Student: Which surface of the target, a universal stress protein from Polyangiaceae, does this minibinder cover?

Tutor: A long, largely hydrophobic loop, the helix after it, and a neighboring strand and short loop. All structures and binding effects here are computed, not measured.

Student: Here is the target: MAEATQQVILVPVDFESASLKAIEKAKELAARTGAEVVLMHVYQLPVYTYPGLEPTLMPGFHTEVSVAAARALEQLAAQSGGLRSVLREGDPASEILATAEEVKPTLIVMGTHGRKGMAHMFLGSVAEKVIRKADAPVLTVRTPESNP

And the starting binder, our current lead: DELEERLEGVSTEQLFILLEQIEHNAIYLSEKKLKYYIRIFKKLFKKRGISFKAIIRKNESGRNVLEIIFQ

The predicted pose of the binder on its target:
Amino acid sequence: MAEATQQVILVPVDFESASLKAIEKAKELAARTGAEVVLMHVYQLPVYTYPGLEPTLMPGFHTEVSVAAARALEQLAAQSGGLRSVLREGDPASEILATAEEVKPTLIVMGTHGRKGMAHMFLGSVAEKVIRKADAPVLTVRTPESNP
Amino acid sequence: DELEERLEGVSTEQLFILLEQIEHNAIYLSEKKLKYYIRIFKKLFKKRGISFKAIIRKNESGRNVLEIIFQ
């Protein structure tokens, strides 16, 4: 028999409620299709792109972030049923698109609600960029739980 | 403090960028570590005549979120 083609659902996560709901949706869909759910996370440390800012100014910060990001993703993957996971460093939208080129998912499932702060970054703007550029269909998951 | 001494000569713009990196990556850091960074950066910005307010809260997943507000 020819080897069965394993469908992949790629789920970028940022550890916020909308991305957690995205995992649940992806697992639901995977149960119906036999697809593999692959989690991914992108942490962002762009200090190398600024002249005069080097990791040696804050020794250990890069390692602290990278180790914690890896552990957080590993824990989430384990809690979600032992899913395969991929960790990347860089611009979130760019790294999601690059991972999609490598993994060739049949579907990307993303939350549209993320973090806010002085950086004003949230998954919604990343999702918009991924939707515009990805070859695979993108399913967005919105959470109405903005109020505790 | 070693971090304070290390960052003493950094420009105001560079301090802003570093603090933004801490804020963006707060989800990976302990509350103790965040308070340490906030204390050091408040001292560094104060030398430059700038103050800011820092708020640490937990998101729905129990991870830290840092919000920095300049006046």

What do the binder replacements L18M, Q21N and E23R do?

Tutor: In the second helix, L18 rests on target L53 and M58, Q21 on target P46 and V47, and E23 has no stable partner. The mutant is predicted to diminish binding. M18 trades target L53 for L57, N21 gives up target V47 but hydrogen-bonds to T49, and R23 stays free. Binder R6 and I17 also lose contacts, so a looser hold on the long loop may be responsible. We keep the start.

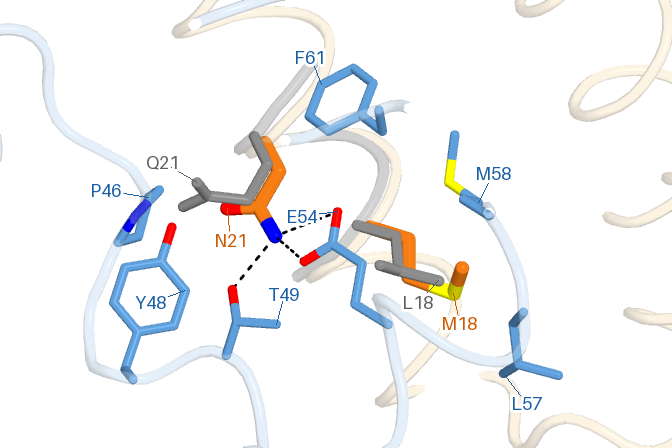
Q21N and L18M near target P46, T49, L57 and M58, with old side chains gray, new ones orange and target residues blue. Throughout, dashed lines are the polar contacts of just the one model drawn; the text counts only contacts that most of the models share.

Student: What about E23M with H24R?

Tutor: E23 is unengaged, and its neighbor H24 only grazes target Q44. This pair is expected to reduce affinity and is dropped. M23 finds no partner and R24 still just grazes Q44, so the contacts offer no explanation.

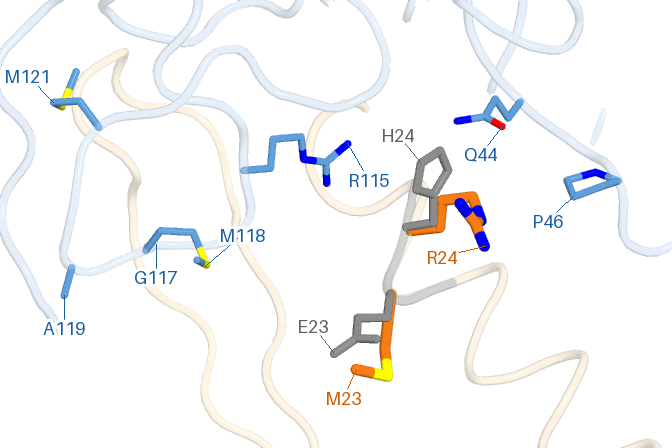
H24R and E23M near target Q44, P46 and M118.

Student: And I27Y with K33I?

Tutor: I27 lies against target F15, while K33, in the third helix, forms a salt bridge with target E64. The mutant is predicted to be very harmful, so the current lead stands. No reliable bound arrangement emerges. Isoleucine cannot form that salt bridge, but the tyrosine could also be at fault.

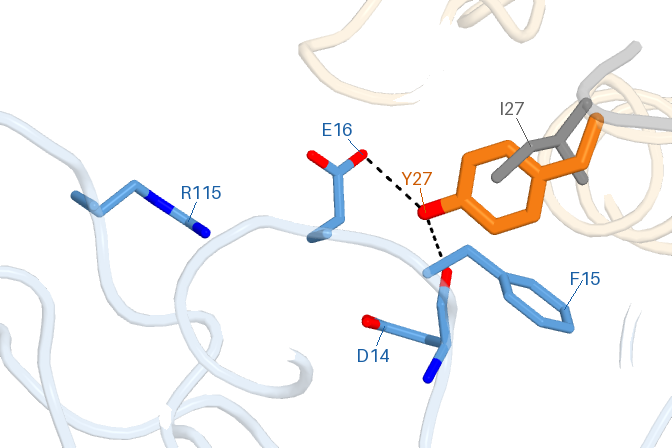
I27Y beside target D14, F15 and E16.

Student: How does Q14S with I27W fare?

Tutor: Q14, early in the second helix, touches target L53, and I27 touches target F15. The pair is predicted to be harmless but no better, and is not kept. Both new residues retain those partners, although binder Y28, S61 and R63 each lose a contact. A large ring can evidently fit at 27, at least alongside S14.

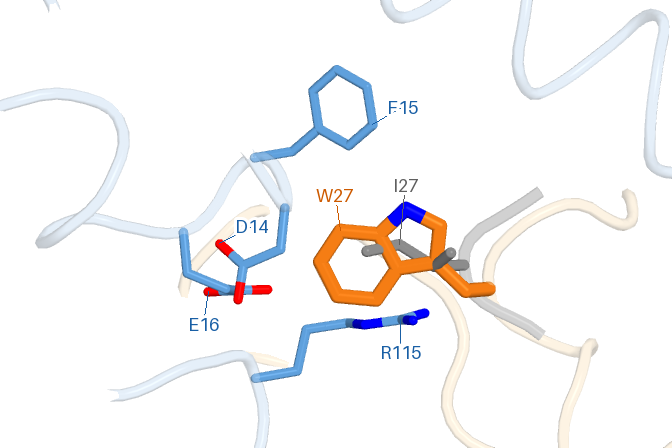
I27W beside target D14, F15 and E16.

Student: What happens with L18K and Q21Y?

Tutor: Both face the target's long loop, L18 at L53 and M58, Q21 at P46 and V47. Together they are predicted to diminish binding sharply, and we discard them. The binder shifts: K18 reaches only target L57, Y21 meets target P46, L57 and F61, and binder R6 and L7 leave L57. A charge among greasy side chains, or crowding by the ring, may displace it.

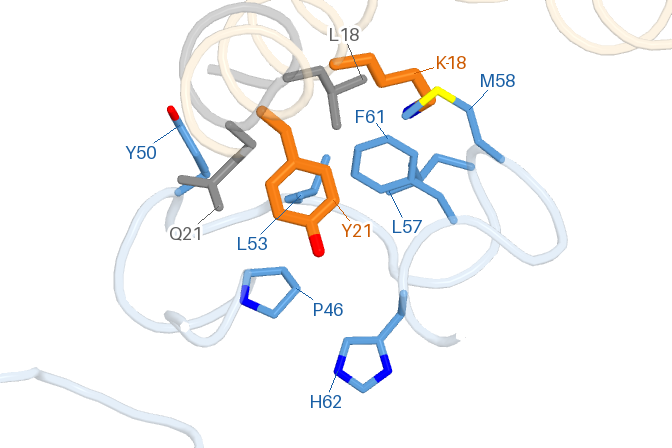
Q21Y and L18K near target P46, L53, L57, M58 and F61.

Student: And E20M, N25F and R63W?

Tutor: E20 has no lasting contact. N25 hydrogen-bonds to the backbone of target Q44 and touches V65, while R63, on the second strand, lies on target F15 and A72. The trio is expected to reduce affinity and is set aside. M20 stays free and W63 keeps the same partners. F25 loses the hydrogen bond but spreads over target Q44, L45, P46, F61 and V65. Its bulk may disturb neighbors, since binder Y28 stops packing against target H41.

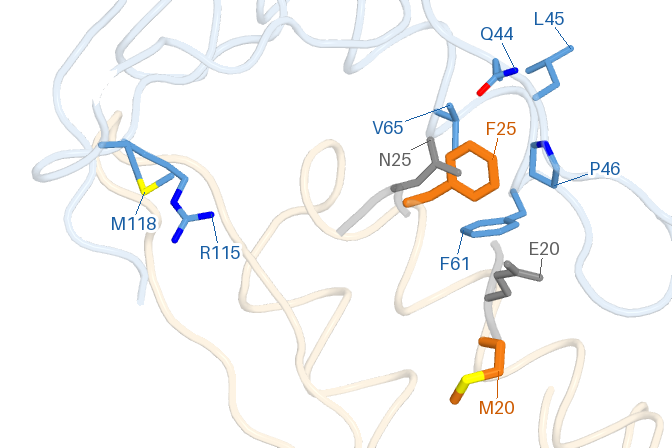
N25F and E20M near target Q44, L45, P46, F61 and V65.

Student: What do I17L, I22F and I27R do?

Tutor: These second-helix isoleucines all make hydrophobic contacts: I17 with target Y50 and L53, I22 with target M58 and F61, and I27 with target F15. A large drop in affinity is expected, so the current lead stays. The binder moves, L17 and F22 disengage, and R27 hydrogen-bonds to the backbone of target D14. That bond probably cannot repay three lost hydrophobic contacts.

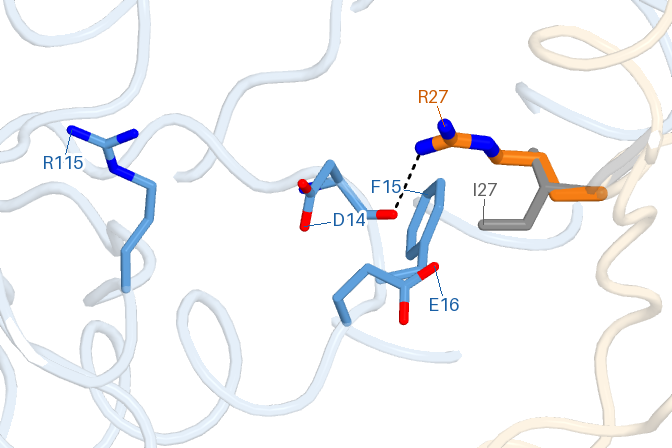
I27R beside target D14, F15 and E16.

Student: How about R6E, H24R and R63E?

Tutor: R6, in the first helix, hydrogen-bonds to the backbone of target T56 and lies across L57 and P59. H24 brushes target Q44, and R63 covers target F15 and A72. This mutant is predicted to be very harmful and is rejected. R24 gains target Q44 and F122, but both glutamates hardly reach the target, and binder K33 loses its salt bridge. Short acidic side chains likely cover these nonpolar patches poorly.

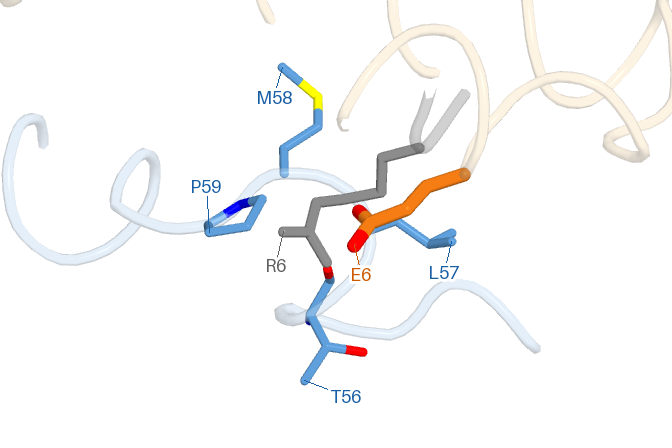
R6E beside target T56, L57, M58 and P59.

Student: And I22V, Y28N and I68L?

Tutor: I22 touches target M58 and F61, and I68, on the second strand, has no regular partner. Y28, ending the second helix, hydrogen-bonds to target H41 and nestles among H41, Y43, V65, A68 and A69. The mutant is predicted to diminish binding, so we leave it. V22 keeps only target F61, and L68 stays unengaged. N28 preserves the hydrogen bond but packs only against target A69. Smaller side chains probably leave gaps.

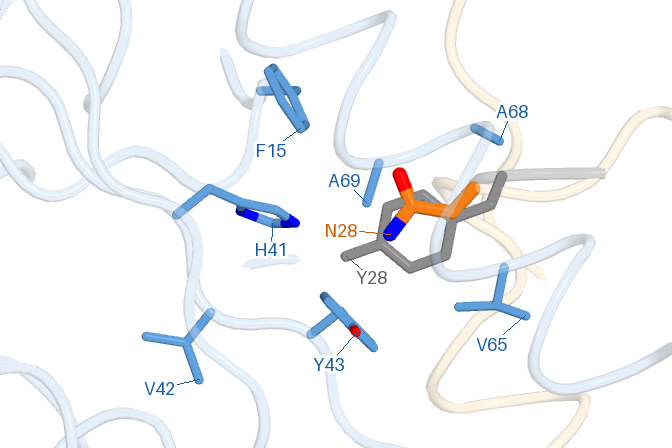
Y28N among target H41, Y43, V65, A68 and A69.

Student: What about L3F with Y28E?

Tutor: L3, in the first helix, touches target M58, and Y28 fills the pocket by target H41. The pair is expected to reduce affinity greatly and is not adopted. F3 still meets M58. E28 bonds to H41 but packs only against target V65 and A69. The hydrogen bond alone seems insufficient, and a charge may sit badly in this pocket.

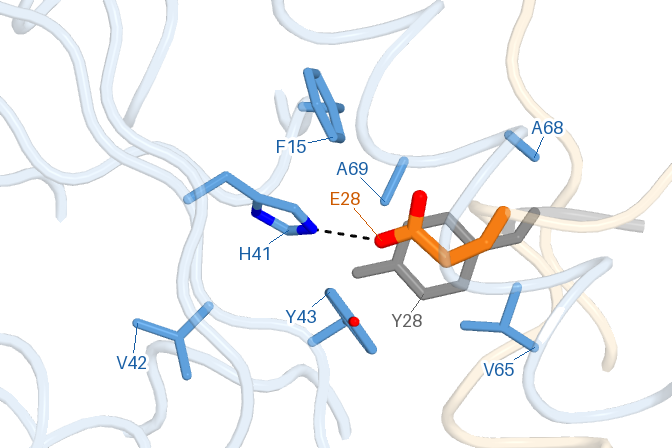
Y28E among target H41, Y43, V65, A68 and A69.

Student: How does L3M with E23W do?

Tutor: L3 rests on target M58, and E23 holds nothing. The mutant is predicted to be harmful, leaving the current lead in place. M3 keeps M58 and W23 reaches target M118, while binder R63 slips off target F15. Whether that loss is the cause is unclear.

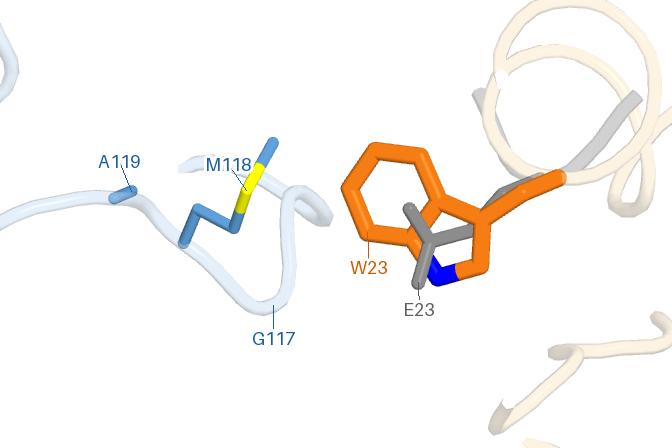
E23W near target G117, M118 and A119.

Student: And Q14Y, Y37R and R63L?

Tutor: Q14 touches target L53. Y37, in the third helix, covers target M58 and F61, and R63 covers target F15 and A72. Binding is predicted to diminish greatly, so the mutant is discarded. The binder docks differently, with Y14 near target Q7, T33, T106 and L107, R37 bonding to the backbone of target A134 through A136, and L63 free. Losing the ring at 37 may help unseat it, though nothing isolates that replacement.

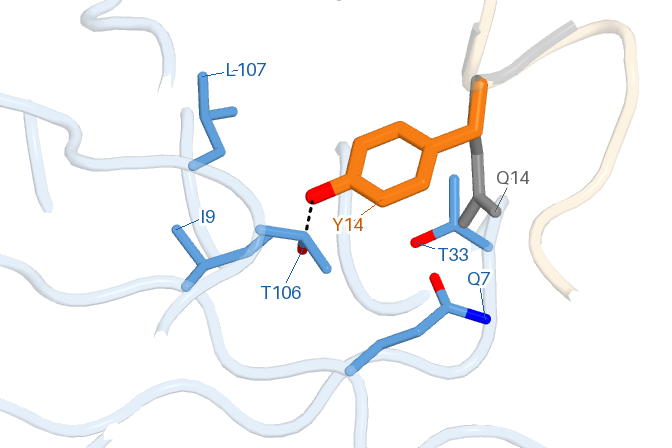
Q14Y near target Q7, T33, T106 and L107, with the old binder laid onto the new pose.

Student: What do L3I, R6I and N25T do?

Tutor: L3 touches target M58. R6 bonds to the backbone of target T56 and covers L57 and P59, while N25 bonds to the backbone of target Q44 and touches V65. The mutant is predicted to boost binding and becomes the current lead. I3 only skims the loop, I6 retains L57 and P59, and T25 retains V65. Both hydrogen bonds go, but binder Q21 gains bonds to the backbone of target Q44 and V47, plus contact with L45. Compact threonine may make room for this, though the credit cannot be divided.

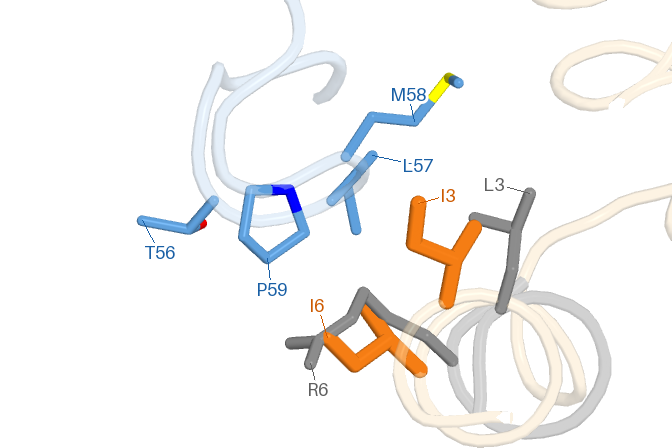
R6I and L3I beside target T56, L57, M58 and P59.

Student: From there, what about I6W with Q21N?

Tutor: I6 lies on target L57 and P59. Q21 has those two backbone bonds and touches target L45, V47 and F61. This pair is expected to enhance affinity, making it the current lead. W6 spans target T56 through P59, and N21 touches target P46 and V47 while keeping the V47 bond. Binder L7 and L18 gain loop contacts as L7, V10 and I17 lose others. The broad tryptophan plausibly covers the loop better. Q21N also appeared in an unfavorable mutant, so its own contribution is uncertain.

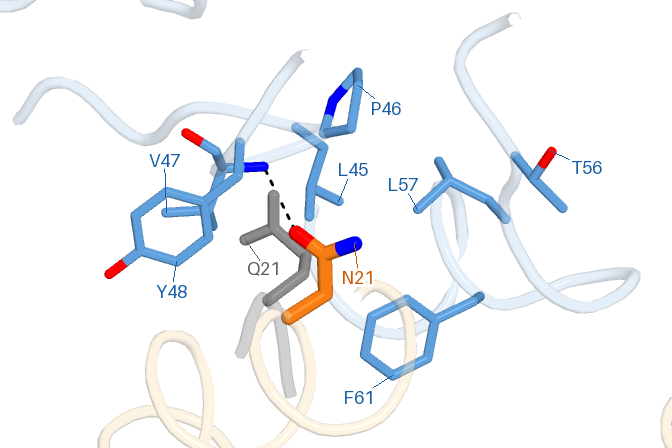
Q21N near target L45, P46, V47 and F61.

Student: And I27V with Y28W?

Tutor: I27 touches target F15. Y28 now does too, besides filling its pocket and bonding to target H41. The mutant is predicted to be very harmful and is not kept. V27 loses F15. W28 reaches target A72 but gives up Y43 and the H41 bond, suggesting that a larger ring cannot stand in for tyrosine's shape and hydroxyl.

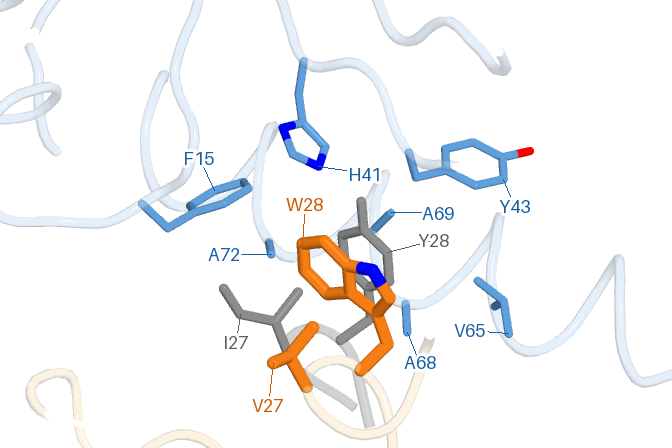
Y28W and I27V near target F15, H41, Y43, V65 and A72.

Student: What happens with I27L and N59D?

Tutor: I27 lies against target F15, and N59, on the first strand, hydrogen-bonds to F15's backbone. The pair is predicted to diminish binding severely, so it is dropped. L27 scarcely meets F15, and binder Y28 loses target F15 and A68. D59 forfeits the bond and puts a negative charge near target E16, where repulsion is likely.

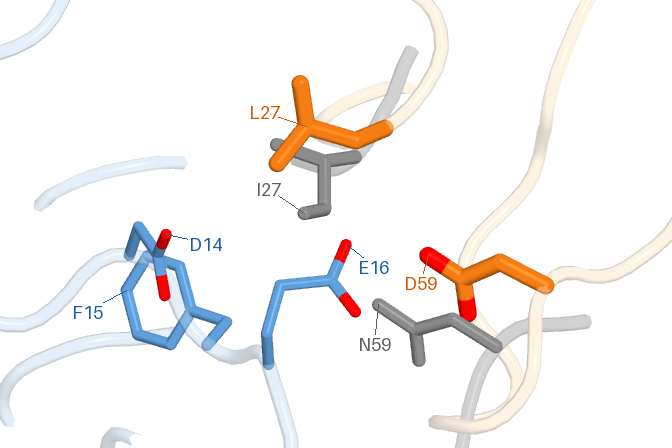
I27L and N59D beside target D14, F15 and E16.

Student: Which design is best overall?

Tutor: The current lead, carrying L3I, R6W, Q21N and N25T. It is predicted to bind far better than the start, with a confidently modelled interface.

Its sequence is: DEIEEWLEGVSTEQLFILLENIEHTAIYLSEKKLKYYIRIFKKLFKKRGISFKAIIRKNESGRNVLEIIFQ

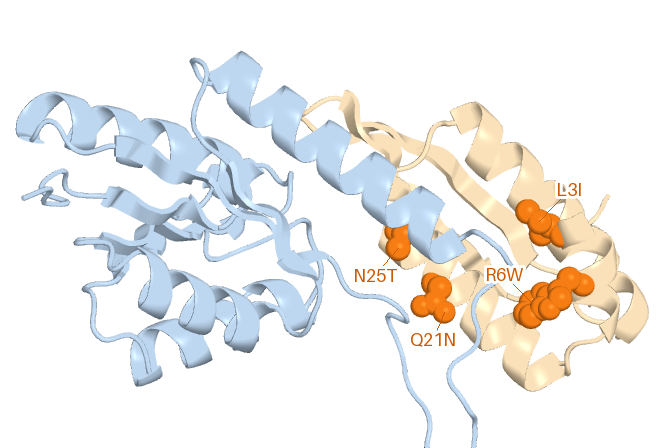
The whole final complex, with the target pale blue, the binder pale orange and side chains that differ from the start as orange spheres.

Student: So what does this target want from a binder?

Tutor: The predictions favor hydrophobic coverage of the target's long loop and F61, supplied by binder W6, L7, I17, L18, I22 and Y37. They favor small polar side chains at binder 21 and 25, and tyrosine at 28, which both fills its pocket and bonds to target H41. Around target F15, they favor binder I27, the backbone bonds from N59 and S61, and the long R63, while binder K33 pairs with target E64.

Since replacements came in groups, the cautions are tentative. The predictions argue against acids at binder 6, 28, 59 and 63, positive charges at 18, 27 and 37, and aromatic bulk at 21, 22 and 25. Avoid giving up established hydrophobic contacts merely to gain new ones at the rim.